Designing a nanobody against an Acinetobacter Lcl C-terminal domain

The site on this Acinetobacter Lcl C-terminal domain-containing protein posed a problem of mixed chemistry. A methionine and a tyrosine offered nonpolar surface on its strands, while the neighboring loops presented polar side chains and backbone. A binder had to cover the first kind of surface without leaving the second short of hydrogen-bond partners. All structures and binding outcomes described here were computed, and none came from an assay.

The target sequence, possibly one domain of the full protein: MKASYNALLITVMSTLLAHTTYAQTCNSQIKKVVPDTRYQIVEGSNGSEVKDIKTGLIWQRCSVGQMWANNQCYGTPQSYTWSEALQKTKALGNSYRLPNVKELQTLVEEACISPAINETIFPTTAINDYWSSSPKTSDNRYAWSVNFEEGTVNSDSIYYKTAKKFNVRAVRNSN

The starting nanobody, of 113 residues: DVQLVESGGGLVQPGGSLRLSCAASESIFSGNPMAWYRQGPGEQRELVAVILPTGIAAYADSVKGRFTISRDNAKNMVYLLMSNLRPEDTAVYYCNRNDKEPWGQGTQVTVSS

Computed backbone of the complex, before any changes:
């Protein structure tokens, strides 16, 4: 009965895909670095901001270009040149800014890829490079990024500021 | 095949008001979040407002208190009421299903200084 086998496969795929607004893959043998318990919802933010309790930094849960509503991020994460990223984060007000590379790295979930981030806390994070405010020390035409496909930062994580458009996540210090 | 049609744009003085309309096919509109985007000269297209099928809405900070998004689920219509318009609101305005194809031609809003 060919129809019953196909219906069973669809049902199994449907239950497995209950998690699948995301293509994320996590290795259960690796202890999570940034579990849900690392983050506290900021009072008065309607759930749109979280405080990282280890760093004291406050993060927007949506990427810049998206809009927080109904516990989700709507729209597509928008890409910017480095100078646009600085401007867009400053324009958010409330002392929001582009994170430096060390701050941005604190979001990386080493147990996961595609994206390498806590997707419960930061839904719809782009599987792409995100700009940091950190320039290359030896040549300030370049700046560091973090790619959230795997979350690694190495010598290949430096890009020409005017040639690339990357995604942006805003950060602020706690008050 | 035209599946999104924006209208209601025009030339308006600062402080003025306009009401934009968007007619969407049922396949785009029904059960989906709908949004208004805008694209100024030399700018990327940016999200201005979103409205869920339930009527829950959210706005960009630059337009909060001045713009109101609404929807008519029976007519597959989305609206953007713009008041207290400023020169920086000058753009082509598009409605869309959460940044997905297809896109309409948009409607031009020009706020004269």
């Amino acid at each position: 009965m060919k129809a019953s086998y196909n219906a069973l496969l669809i049902t199994v795929m449907s239950t497995l895909l209950a998690h699948t607004t995301y293509a994320q893959t996590c290795n259960s043998q690796i202890k999570k670095v940034v579990p849900d318990t690392r983050y506290q919802i900021v009072e008065g933010s309607n759930g749109s901001e979280v405080k990282d309790i280890k760093t004291g930094l406050i993060w927007q849960r949506c990427s810049v270009g998206q809009m927080w509503a109904n516990n989700q991020c709507y729209g597509t994460p928008q890409s910017y040149t480095w100078s646009e990223a600085l401007q867009k984060t400053k324009a958010l007000g409330n002392s929001y800014r582009l994170p430096n590379v060390k701050e941005l790295q604190t979001l990386v979930e080493e147990a996961c890829i595609s994206p390498a981030i806590n997707e419960t806390i930061f839904p719809t994070t782009a599987i792409n490079d995100y700009w940091s405010s950190s320039p290359k020390t030896s040549d300030n035409r370049y700046a560091w990024s973090v790619n959230f496909e795997e979350g690694t930062v190495n010598s290949d994580s430096i890009y020409y500021k005017t040639a690339k458009k990357f995604n942006v996540r805003a950060v602020r210090n706690s008050n | 095949d035209v599946q999104l049609v924006e209208s209601g744009g025009g030339l308006v003085q600062p402080g003025g008001s306009l009401r934009l309309s968007c007619a969407a096919s049922e396949s785009i509109f029904s059960g989906n979040p709908m949004a208004w985007y805008r694209q100024g000269p030399g700018e990327q297209r940016e999200l201005v407002a979103v409205i869920l099928p339930t009527g829950i809405a959210a706005y960009a900070d630059s337009v909060k208190g001045r713009f109101t998004i609404s929807r008519d689920n029976a007519k597959n219509m989305v609206y953007l009421l713009m008041s207290n318009l400023r020169p920086e609101d000058t753009a082509v305005y598009y409605c869309n299903r959460n940044d997905k194809e297809p896109w309409g031609q948009g409607t031009q809003v020009t706020v004269s200084s």

Residues are numbered sequentially along each chain, not by an antibody scheme. In the starting model, the binder's Pro33, Val50, Leu52 and Asn98 gathered around target Tyr74, and its Leu47, Val50 and Ala58 lay against target Met67. Framework residues Gln44 and Arg45 and CDR3 residues Asn98 and Asp99 hydrogen-bonded to the target loop running from Gly75 to Ser79. Each trial altered the best nanobody so far, called the parent, and was compared with it.

1. Leucine 52 to arginine, together with tyrosine 59 to aspartate, greatly reduced predicted engagement of the target. In the parent, CDR2 residue Leu52 rested on target Asn70 and Tyr74, while Tyr59 only grazed target Met67. The variant could not be placed reliably on the target. Two new charges near an uncharged patch may have been costly, but their separate effects were unknown.

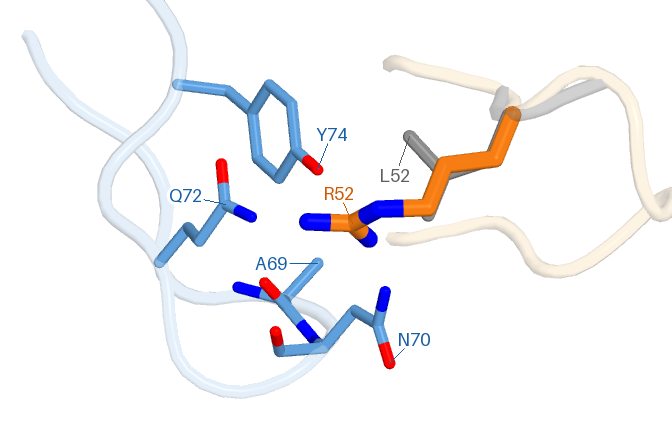
Leucine 52 to arginine, overlaid on the parent's pose near target Ala69, Asn70, Gln72 and Tyr74, with the old side chain gray, the new one orange and target residues blue. Here and below, any dashes link polar atoms that lie close in one sampled model; only those that persist from model to model count as bonds in the text.

2. The expected effect of aspartate 99 to lysine on affinity was strongly detrimental. Asp99, in CDR3, had both touched and hydrogen-bonded to target Thr76, and with lysine no dependable binding arrangement emerged. A short carboxylate readily accepts a hydrogen bond from a threonine hydroxyl, which the longer, positively charged lysine cannot do.

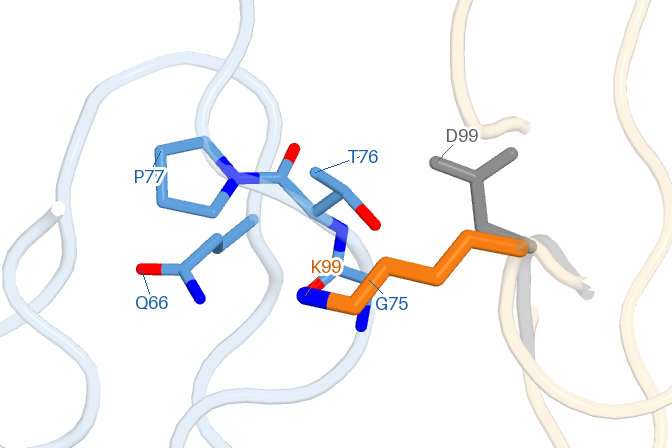
Aspartate 99 to lysine, overlaid on the parent's pose near target Gln66, Gly75, Thr76 and Pro77.

3. When alanine 58 was changed to methionine, binding was predicted to weaken sharply. The methyl group of Ala58, in CDR2, had sat against target Met67, whereas the variant's position was uncertain. Methionine preserved the nonpolar character, so the likelier problem was too little room for a long side chain.

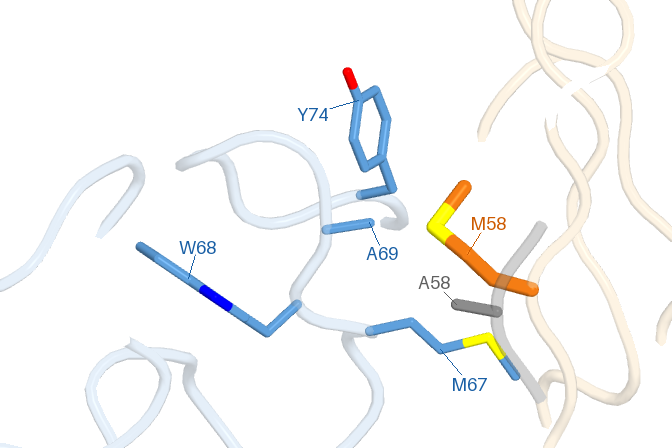
Alanine 58 to methionine, with target Met67, Trp68, Ala69 and Tyr74.

4. Serine 30 to isoleucine left modelled engagement far below that of the parent. Ser30, in CDR1, had made no consistent contact with the target, yet the substitution left the complex without a well-defined arrangement. The contacts did not explain this result, although a branched, hydrophobic residue might have altered the loop's shape.

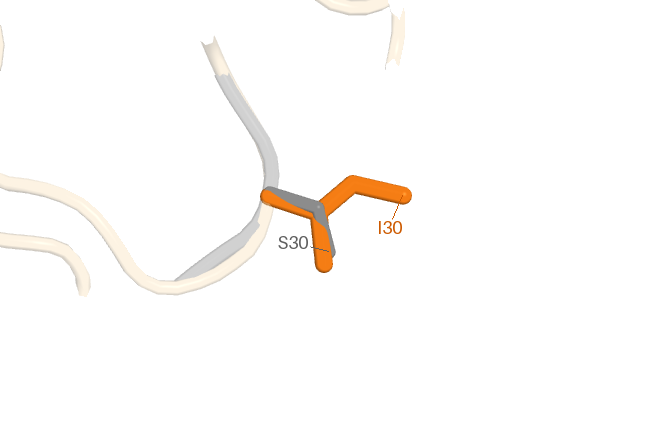
Serine 30 to isoleucine, overlaid on the parent's pose, with no target residue near enough to be drawn.

5. For valine 50 to asparagine, the computed effect on affinity was severely unfavorable. Val50, in CDR2, had bridged target Met67 and Tyr74, and the asparagine variant found no reliable fit. The two residues are similar in size, which suggested that the cost lay in burying a polar amide against nonpolar surface.

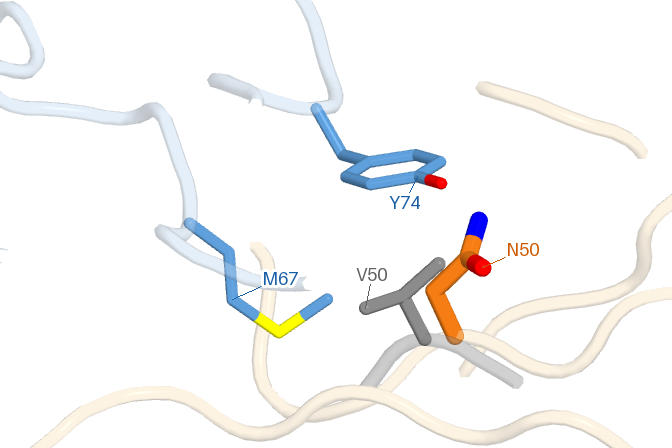
Valine 50 to asparagine, with target Met67 and Tyr74.

6. With leucine 52 to alanine and tyrosine 59 to glycine, the hold on the target was expected to weaken. The loss was smaller than in trial 1, though the placement was again uncertain. Alanine would have little reach toward target Asn70 and Tyr74, which Leu52 had covered, and glycine could have loosened the binder's backbone near target Met67. Either might have been responsible.

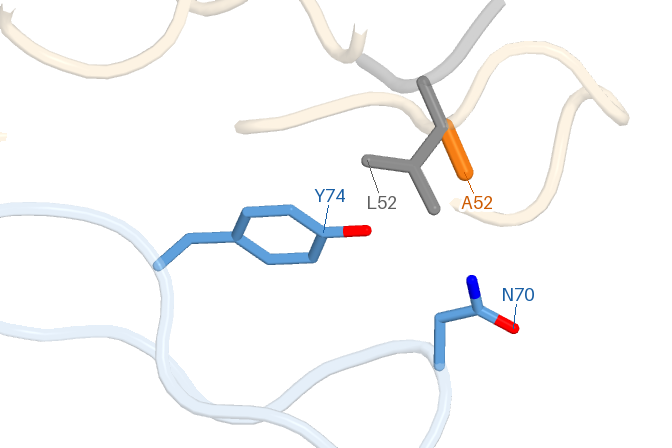
Leucine 52 to alanine, with target Asn70 and Tyr74.

7. Tyrosine 59 to leucine, combined with asparagine 98 to aspartate, improved predicted engagement. Leu59 brushed target Met67 as lightly as tyrosine had. In CDR3, Asp98 kept the hydrogen bond to the backbone of target Gly75 but gave up asparagine's packing against Tyr74, while the binder's framework Leu47 gained contact with target Gln66. The interface may have settled a little differently, but neither substitution could be credited alone. Both were carried into the new parent.

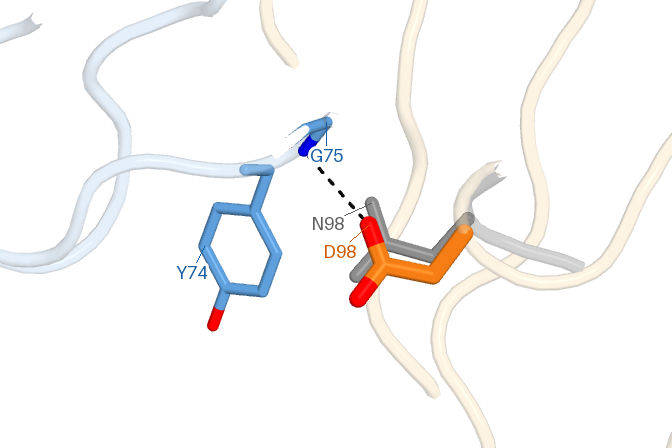
Asparagine 98 to aspartate, with target Tyr74 and Gly75.

8. The expected effect of proline 33 to alanine, paired with a return of leucine 59 to tyrosine, was detrimental. Ala33, in CDR1, still lay against target Tyr74, and Tyr59 again made only glancing contact with target Met67, so the contacts offered no clear explanation. The loss could have come from removing proline's rigid ring, from undoing part of trial 7, or from both.

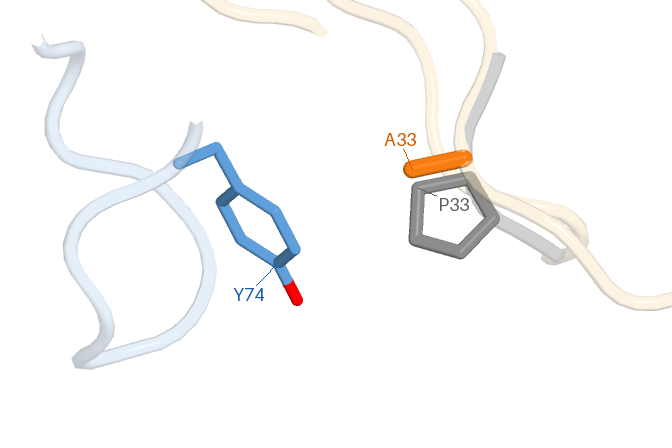
Proline 33 to alanine, with target Tyr74.

9. When valine 50 to asparagine was joined by alanine 58 to valine, binding was predicted to fall steeply. Both original residues had touched target Met67, with Val50 also reaching Tyr74, and the variant could not be positioned with confidence. Asn50 alone had been very damaging in trial 5, so this trial said little about valine at position 58.

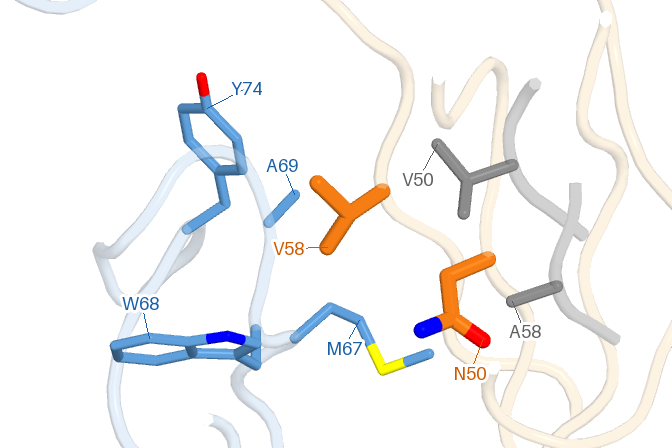
Valine 50 to asparagine and alanine 58 to valine, with target Met67, Trp68, Ala69 and Tyr74.

10. Proline 33 to glutamate cut modelled engagement by a wide margin. Glu33 still lay against target Tyr74, but the binder's Asp98 lost its hydrogen bond to the Gly75 backbone. A flexible, charged side chain beside the aromatic ring may have disturbed the nearby polar contacts. Together with trial 8, this suggested that proline's shape mattered beyond simply touching the tyrosine.

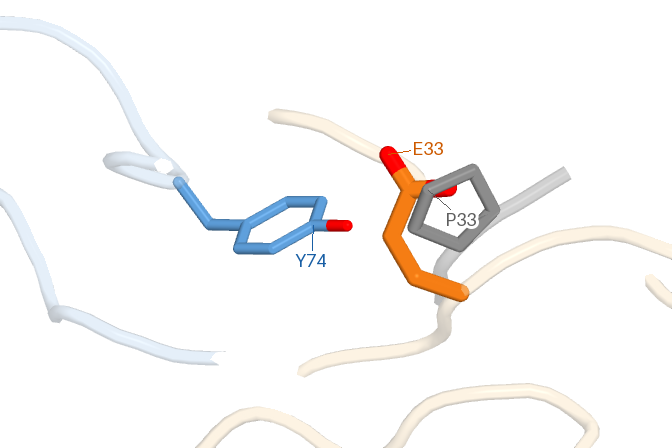
Proline 33 to glutamate, with target Tyr74.

11. For aspartate 99 to histidine, the computed effect on affinity was unfavorable, though less so than with lysine. His99 stayed in contact with target Thr76 but no longer hydrogen-bonded to it. Both replacements were consistent with a preference for a short hydrogen-bond acceptor here.

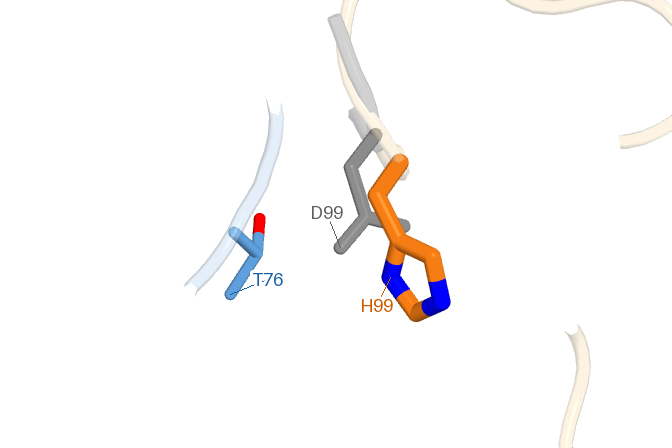
Aspartate 99 to histidine, with target Thr76.

12. When leucine 52 was changed to phenylalanine, binding was predicted to strengthen. Leucine had touched target Asn70 and Tyr74, whereas the ring spread over Ala69, Asn70 and Gln72. The binder's Ala35 and Leu47 also came to rest against target Tyr74. In exchange, Val50 drew away from target Met67, Asp98 lost its bond to the Gly75 backbone, and Asp99 no longer packed against Thr76. The broader nonpolar side chain apparently covered enough new surface to outweigh these losses, and Phe52 was kept.

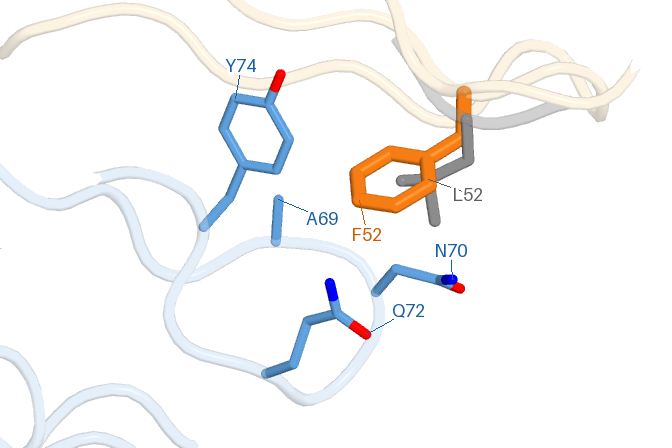
Leucine 52 to phenylalanine, with target Ala69, Asn70, Gln72 and Tyr74.

13. Aspartate 98 to proline drastically reduced predicted engagement. In this parent, Asp98 hydrogen-bonded to target Tyr74 through both its backbone and its side chain, and the proline variant had no trustworthy placement. Proline lacks a backbone NH and a polar side chain, both of which asparagine and aspartate supply. It may also have bent CDR3 unfavorably.

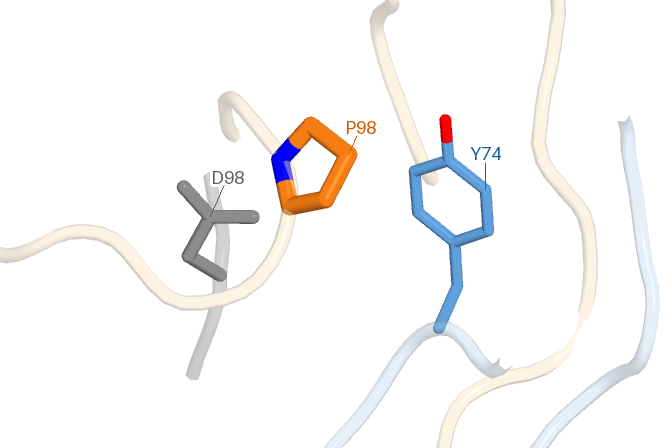
Aspartate 98 to proline, with target Tyr74.

14. The expected effect of threonine 54 to asparagine on affinity was beneficial. Thr54, in CDR2, had made no lasting contact with the target, and Asn54 only skimmed target Asn70. So slight a contact hardly explained the gain, although asparagine often suits turns and may have helped shape the loop. Asn54 passed into the parent.

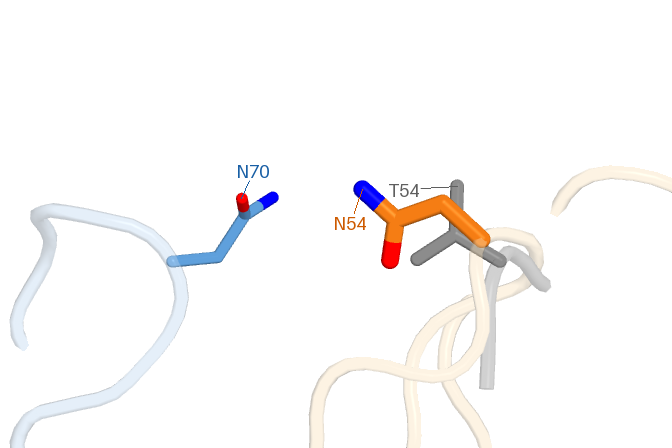
Threonine 54 to asparagine, with target Asn70.

15. With phenylalanine 52 to tyrosine and alanine 58 to aspartate, binding was predicted to weaken greatly. In this parent, Phe52 lay across target Ala69, Asn70, Gln72 and Tyr74, and Ala58 met Met67; the variant's fit was unresolved. A larger, charged residue against methionine was a plausible cause, in keeping with the crowding inferred in trial 3. The added hydroxyl at position 52 was never tested alone and may also have contributed.

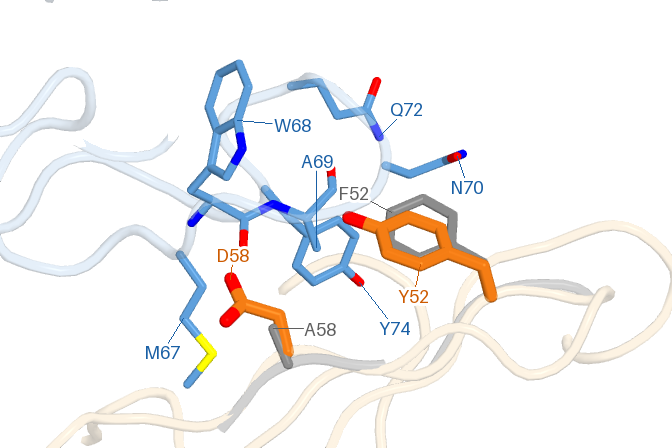
Phenylalanine 52 to tyrosine and alanine 58 to aspartate, overlaid on the parent's pose near target Met67, Trp68, Ala69, Asn70, Gln72 and Tyr74.

The best design overall came from trial 14 and carried Phe52, Asn54, Leu59 and Asp98. Its predicted binding was far better than that of the starting nanobody, though the modelled interface held only moderate confidence.

Its sequence: DVQLVESGGGLVQPGGSLRLSCAASESIFSGNPMAWYRQGPGEQRELVAVIFPNGIAALADSVKGRFTISRDNAKNMVYLLMSNLRPEDTAVYYCNRDDKEPWGQGTQVTVSS

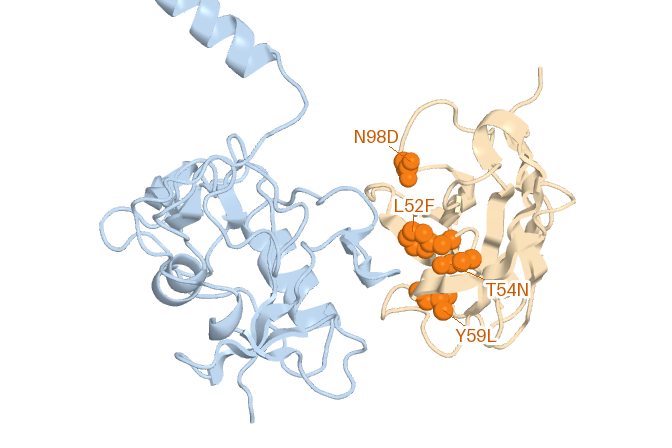
The final complex, with the target pale blue, the binder pale orange and the side chains that differ from the start shown as orange spheres.

The predictions favored a binder that enclosed target Tyr74 with nonpolar side chains, supplied by Pro33, Ala35, Leu47, Val50 and Phe52. The phenylalanine ring extended this coverage to target Ala69, Asn70 and Gln72, with Ile56 also meeting Asn70. Target Met67 was covered by Leu47 and a small residue, alanine, at position 58. Along the polar edge, the models favored short acceptors, with Asp98 bonded to target Tyr74 and Asp99 to Thr76. Framework Gln44 held target Gln78 and the Ser79 backbone, and the Arg45 backbone also bonded to Gln78, although neither binder position was varied.

The predictions argued against polarity at binder position 50, bulk at 58, glutamate at 33, proline at 98, and lysine or histidine at 99. They also favored keeping Ser30 and adopting Asn54, a reminder that residues making little or no contact could still influence the modelled fit.